The target is holo-[acyl-carrier-protein] synthase from Herpetosiphon aurantiacus.

Target sequence: MLVTGVDLIEIDRINQAVSRWGQRFARRVWTEAEWLRCRDSAQSLAARWAAKEAAAKALGVGLKGIGHPACAVAWREIEVANDTQGKPLLRLHGAAQQRANELGIRHWSVSLSHSGDQAIAFVVGMG

Starting antibody Fv, with heavy (HC) and light (LC) chains each numbered sequentially: VH: EVQLVQSGAEVKKPGSSVKVSCKASGYSFKYNTIHWVRQAPGQGLEWIGEILVQFELTKYNQKFKDRATLTVDKSTSTAYMELSSLRSEDTAVYYCARISLLNPFGYLDVWGQGTLVTVSS VL: DIQMTQSPSSVSASVGDRVTITCKASQSIGINLAWYQQKPGKSPKLLIYKAGNLASGVPSRFSDSGSGTDFTLTISSLQPEDFATYFCQQQNSSPWTFGGGTKVEIK

Every structure and binding outcome here comes from computational prediction, and none has been measured.

What does HC p.Glu56Arg do to the starting design, the initial reference? Predicted affinity is about the same, so the reference stays. Glu56, in CDR-H2, has no steady target contact, and arginine only grazes target Ile66, which may be why reversing the charge matters so little.

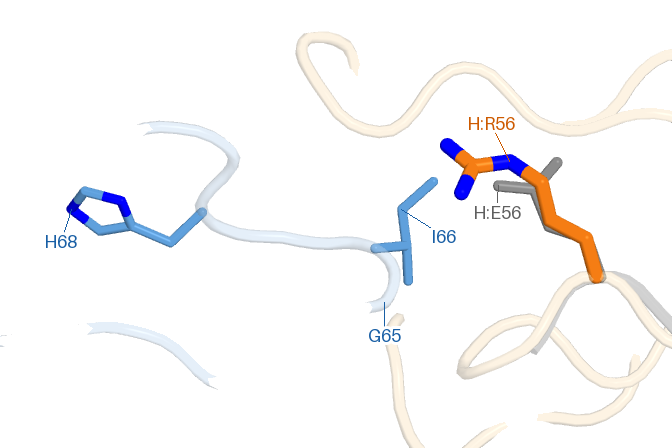
HC p.Glu56Arg is shown with the old side chain gray, the new one orange, and target Gly65, Ile66 and His68 blue. Only one of the repeated predictions is pictured each time, with dashes for its possible hydrogen bonds; only those that persist from model to model count as bonds in the text.

How does HC p.Phe55Ile fare together with HC p.Leu57Trp? The modelled interface deteriorates sharply, and both swaps are dropped. In the reference's CDR-H2, Phe55 lies against target Phe25, Arg28, Val29, Gly65 and Trp75, while Leu57 meets target Trp21, Arg24 and Phe25. The candidate cannot be placed reliably, so a poorer fit to this largely hydrophobic patch is only an inference.

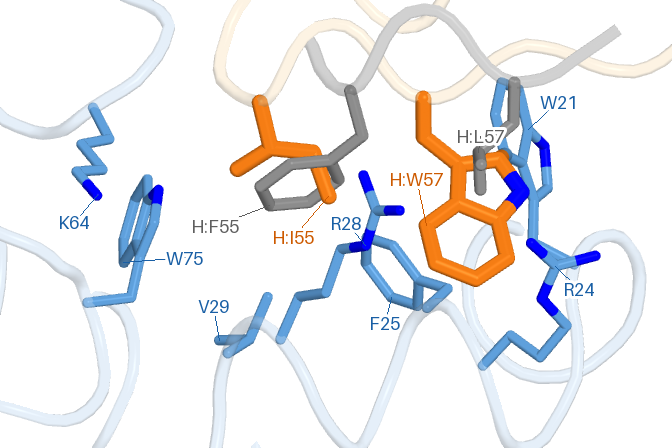
HC p.Phe55Ile and p.Leu57Trp appear with target residues including Trp21, Phe25, Arg28 and Trp75.

What about HC p.Glu50Trp with HC p.Leu57Phe? This pair is predicted to weaken binding greatly and is discarded. Tryptophan cannot reproduce the salt bridge from HC Glu50 to target Arg20, and phenylalanine may crowd the space that HC Leu57 occupies. No dependable pose emerges, and neither swap can be singled out.

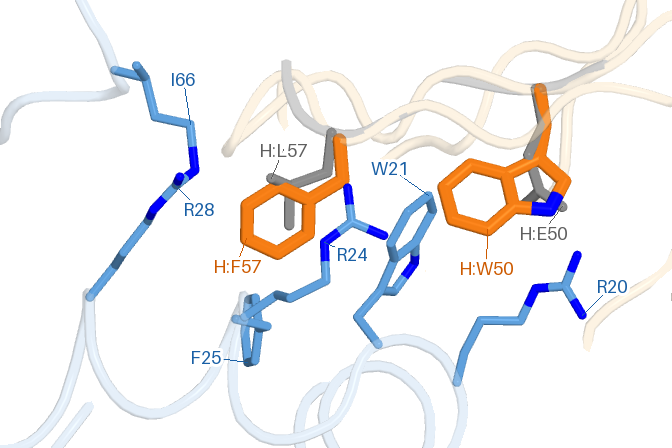
HC p.Glu50Trp and p.Leu57Phe are laid onto the reference pose, near target Arg20, Trp21, Arg24 and Phe25.

Does HC p.Tyr31Ala, in CDR-H1, make a difference? The modelled interaction holds level, and the reference stands. Tyrosine rests on target Arg13 and hydrogen-bonds to target Glu53, whereas alanine offers only a backbone hydrogen bond to Arg13. HC Leu101 also loses its packing against that arginine, yet the ring appears dispensable.

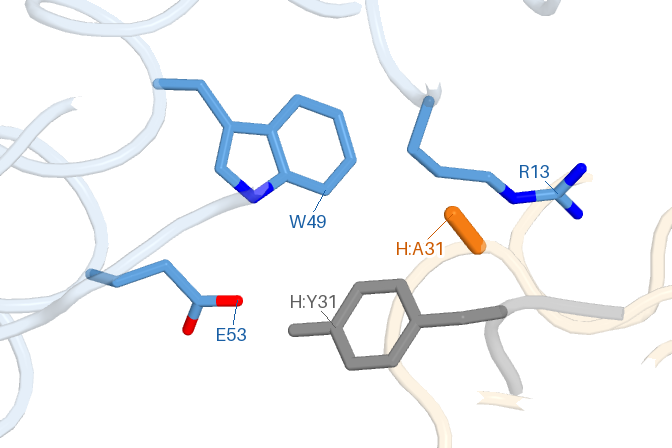
HC p.Tyr31Ala is shown with target Arg13, Trp49 and Glu53.

What follows from combining HC p.Thr33Asn and HC p.Phe105Tyr? Predicted affinity hardly moves, and neither is kept. HC position 33 goes from no stable contact to brushing target Trp21, while either ring at HC 105, in CDR-H3, merely skims target Gln16. HC Leu101 again stops packing against target Arg13.

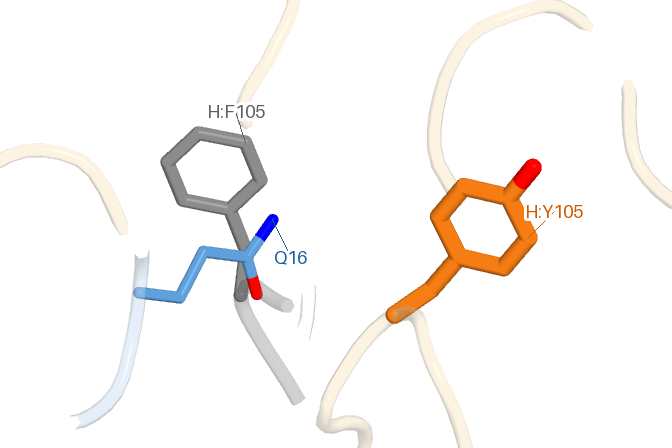
HC p.Phe105Tyr appears beside target Gln16, with the old binder laid onto the new pose.

And HC p.Phe105Gln on its own? Predicted affinity is higher, and this candidate becomes the reference. Phenylalanine's faint touch on target Gln16 gives way to no steady contact, so the contacts do not explain the gain.

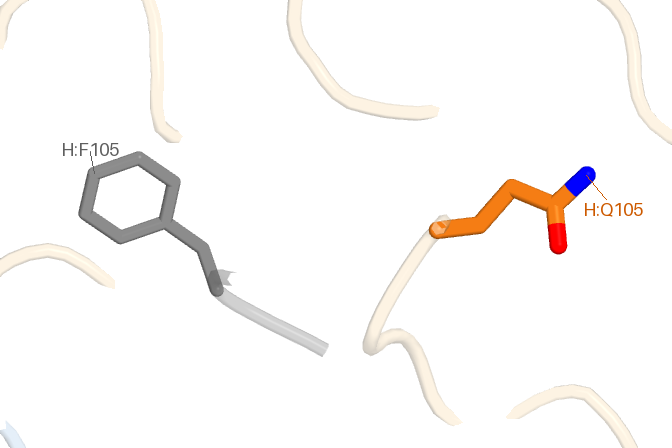
HC p.Phe105Gln is shown with the old binder laid onto the new pose and no target residue close enough to draw.

How does the new reference respond to HC p.Thr58Val? Predicted binding is essentially unchanged, so threonine remains. This CDR-H2 residue hydrogen-bonds through its backbone to target Arg24, while the similarly shaped but nonpolar valine only brushes target Trp21 and Arg24. That bond seems to contribute little.

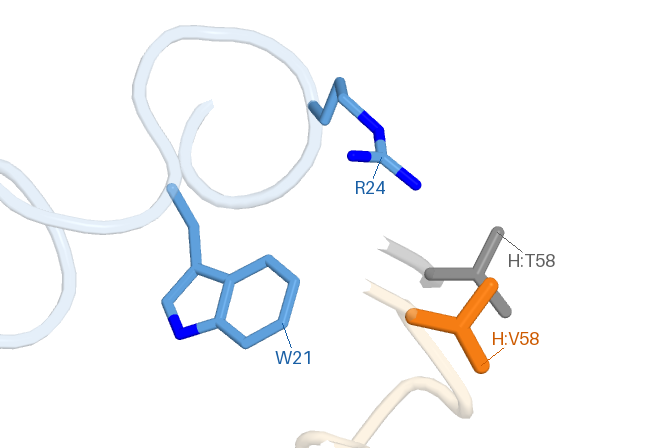
HC p.Thr58Val is shown with target Trp21 and Arg24.

What happens when HC p.Leu57Trp accompanies HC p.Pro104Tyr? The modelled interaction gets much weaker, and the pair is set aside. HC Leu57 normally nestles against target Trp21, Arg24 and Phe25, while Pro104 in CDR-H3 lightly touches target Glu10, Arg13 and Gln16. The candidate has no trustworthy pose. Aromatic bulk at HC 57 is again a suspect, but it is not tested alone, and losing proline could also alter the loop.

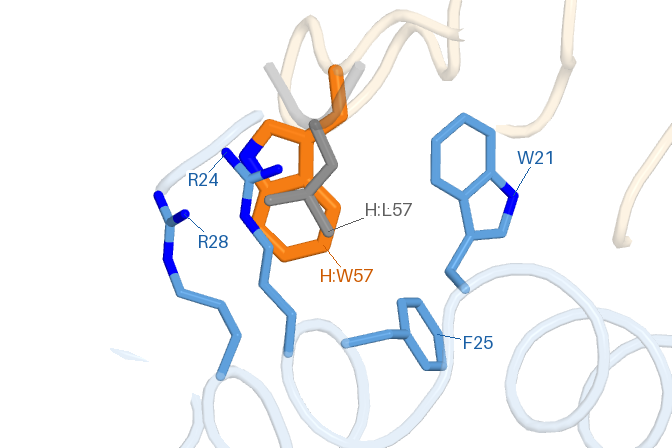
HC p.Leu57Trp appears with target Trp21, Arg24, Phe25 and Arg28.

Where does HC p.Gln54Ile lead? The modelled interface improves greatly, making this candidate the reference. Glutamine in CDR-H2 only skirts target Lys64, Gly65, Ile66 and Trp75, but isoleucine settles onto the target loop at Gly65 and Ile66. A branched hydrocarbon probably suits that nonpolar surface better than an amide does. HC Tyr31 also gains packing against target Ile66, and the HC Leu101 backbone hydrogen-bonds to target Arg13.

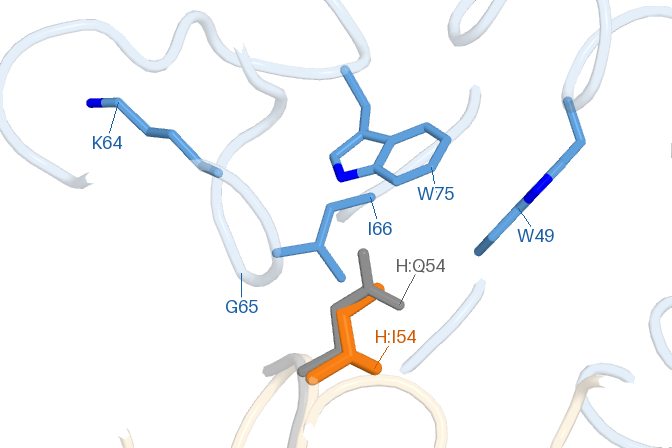
HC p.Gln54Ile is shown with target Trp49, Lys64, Gly65, Ile66 and Trp75.

What is the effect of HC p.Glu50Pro plus HC p.Phe55Leu? Predicted affinity is far lower, and the reference is retained. Proline still meets target Trp21 but forfeits the salt bridge to target Arg20. Leucine keeps target Phe25 and Trp75 but no longer packs against Arg28 or Val29. The pose shifts, and new contacts, including a salt bridge from HC Lys30 to target Glu53, apparently fail to compensate. Either swap could be responsible.

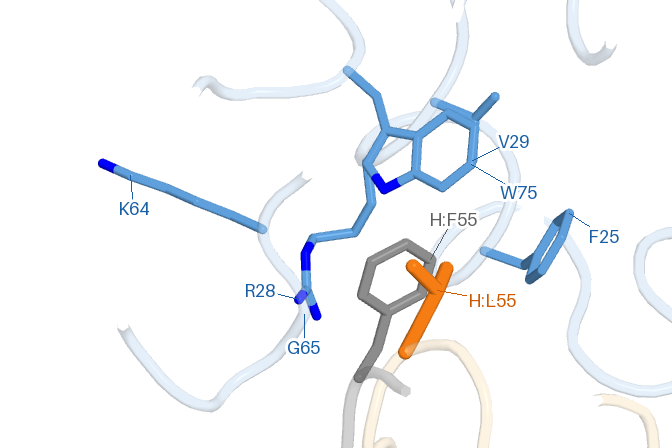
HC p.Phe55Leu appears with target residues including Phe25, Arg28, Val29 and Trp75.

Does reversing a CDR-H1 charge with HC p.Lys30Asp matter? The modelled interaction is about as strong as before, and lysine stays. Both residues lie against target Ile66. Aspartate adds packing with target Gly65 and a hydrogen bond to the target Gly67 backbone, a reminder that extra contacts need not raise predicted affinity.

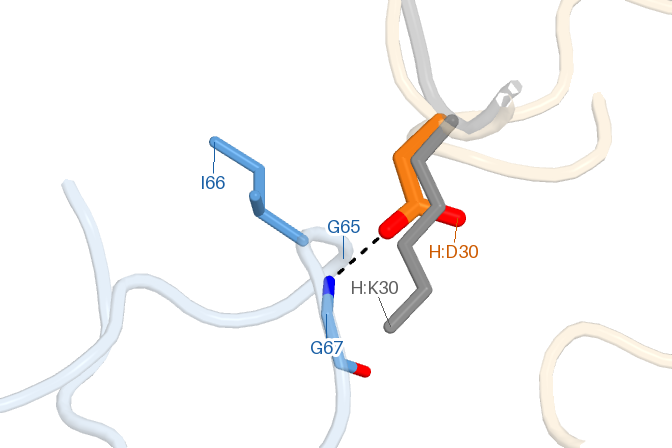
HC p.Lys30Asp is shown with target Gly65, Ile66 and Gly67.

How does HC p.Tyr31His compare? Predicted affinity is similar, and the swap is not adopted. Histidine preserves the packing against target Ile66 but lacks tyrosine's hydrogen bond to target Glu53. As with alanine, that bond looks optional.

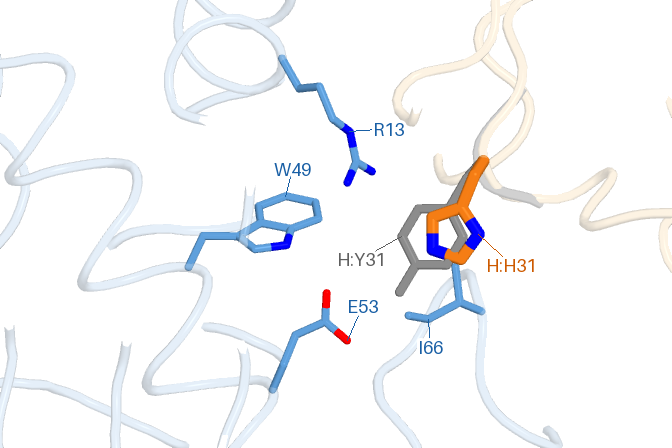
HC p.Tyr31His appears with target Arg13, Trp49, Glu53 and Ile66.

What comes of pairing HC p.Tyr31Val with HC p.Leu52Trp? Together they are predicted to weaken binding severely, so neither carries forward. Valine loses tyrosine's contacts with target Glu53 and Ile66. Tryptophan, in CDR-H2, retains leucine's contacts with target Trp21 and Phe25 and reaches target Ala17, while HC Lys74 loses its hydrogen bond to the target Gly65 backbone. Since HC 31 tolerates alanine and histidine, bulk at HC 52 is the likelier cause, though no candidate isolates it.

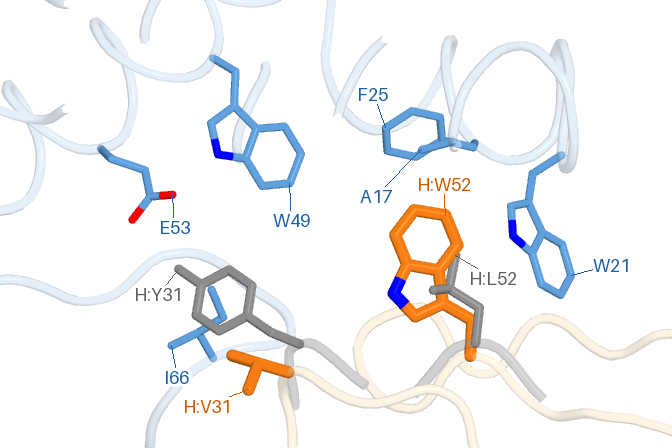
HC p.Tyr31Val and p.Leu52Trp are shown with target Ala17, Trp21, Phe25, Trp49, Glu53 and Ile66.

How do HC p.Asn103Leu and LC p.Ser94Asp fare together? The modelled interaction gets stronger, and both join the reference. Neither original residue has a steady target contact. Now the leucine backbone in CDR-H3 hydrogen-bonds to target Arg13 as HC Leu101 loses its own such bond, and the aspartate in CDR-L3 forms a salt bridge with target Arg20. LC Lys50 also gains a salt bridge to target Asp12. Better charge pairing is a plausible reason, but the credit belongs to the pair.

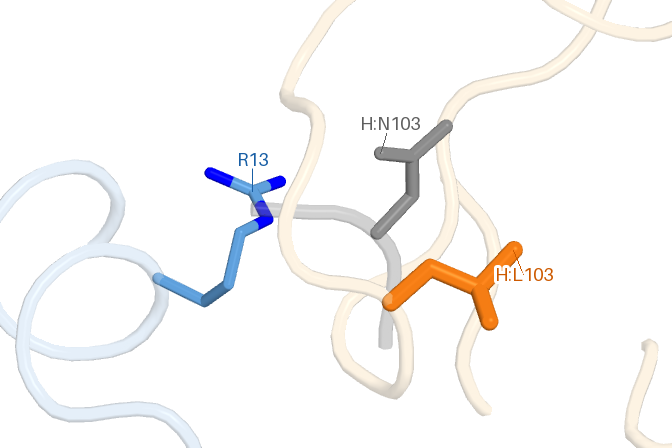
HC p.Asn103Leu is shown with target Arg13.

The best design overall carries HC p.Gln54Ile, p.Asn103Leu and p.Phe105Gln with LC p.Ser94Asp, and its predicted affinity is far higher than the starting design's.

Final sequence: VH: EVQLVQSGAEVKKPGSSVKVSCKASGYSFKYNTIHWVRQAPGQGLEWIGEILVIFELTKYNQKFKDRATLTVDKSTSTAYMELSSLRSEDTAVYYCARISLLLPQGYLDVWGQGTLVTVSS VL: DIQMTQSPSSVSASVGDRVTITCKASQSIGINLAWYQQKPGKSPKLLIYKAGNLASGVPSRFSDSGSGTDFTLTISSLQPEDFATYFCQQQNSDPWTFGGGTKVEIK

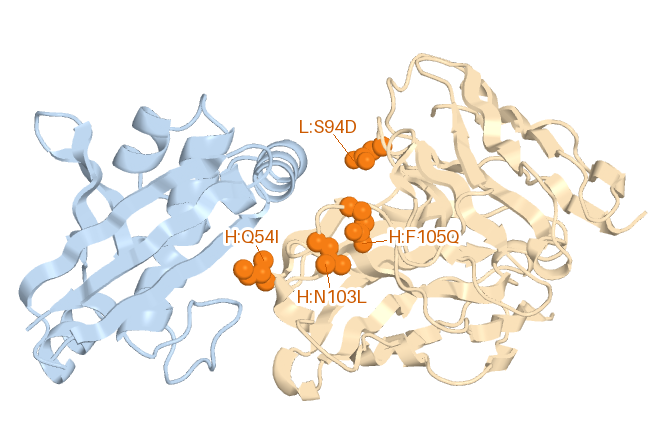
The whole final complex has the target in pale blue, the binder in pale orange, and side chains that differ from the start as orange spheres.

Against this target, the predictions favor a hydrophobic CDR-H2: HC Leu52, Phe55 and Leu57 covering the helical patch around target Trp21 and Phe25, and HC Ile54 against target Gly65 and Ile66. They also favor acidic residues at HC 50 and LC 94 facing target Arg20, with the CDR-H3 backbone reaching target Arg13. Of these positions, only HC 54 is tested by a single swap. Glutamine is preferred to phenylalanine at HC 105 for unclear reasons, while HC 30, 31, 56 and 58 tolerate some change. The paired swaps argue against aromatic bulk at HC 52 or 57, smaller aliphatic residues at HC 55, and loss of the acid at HC 50.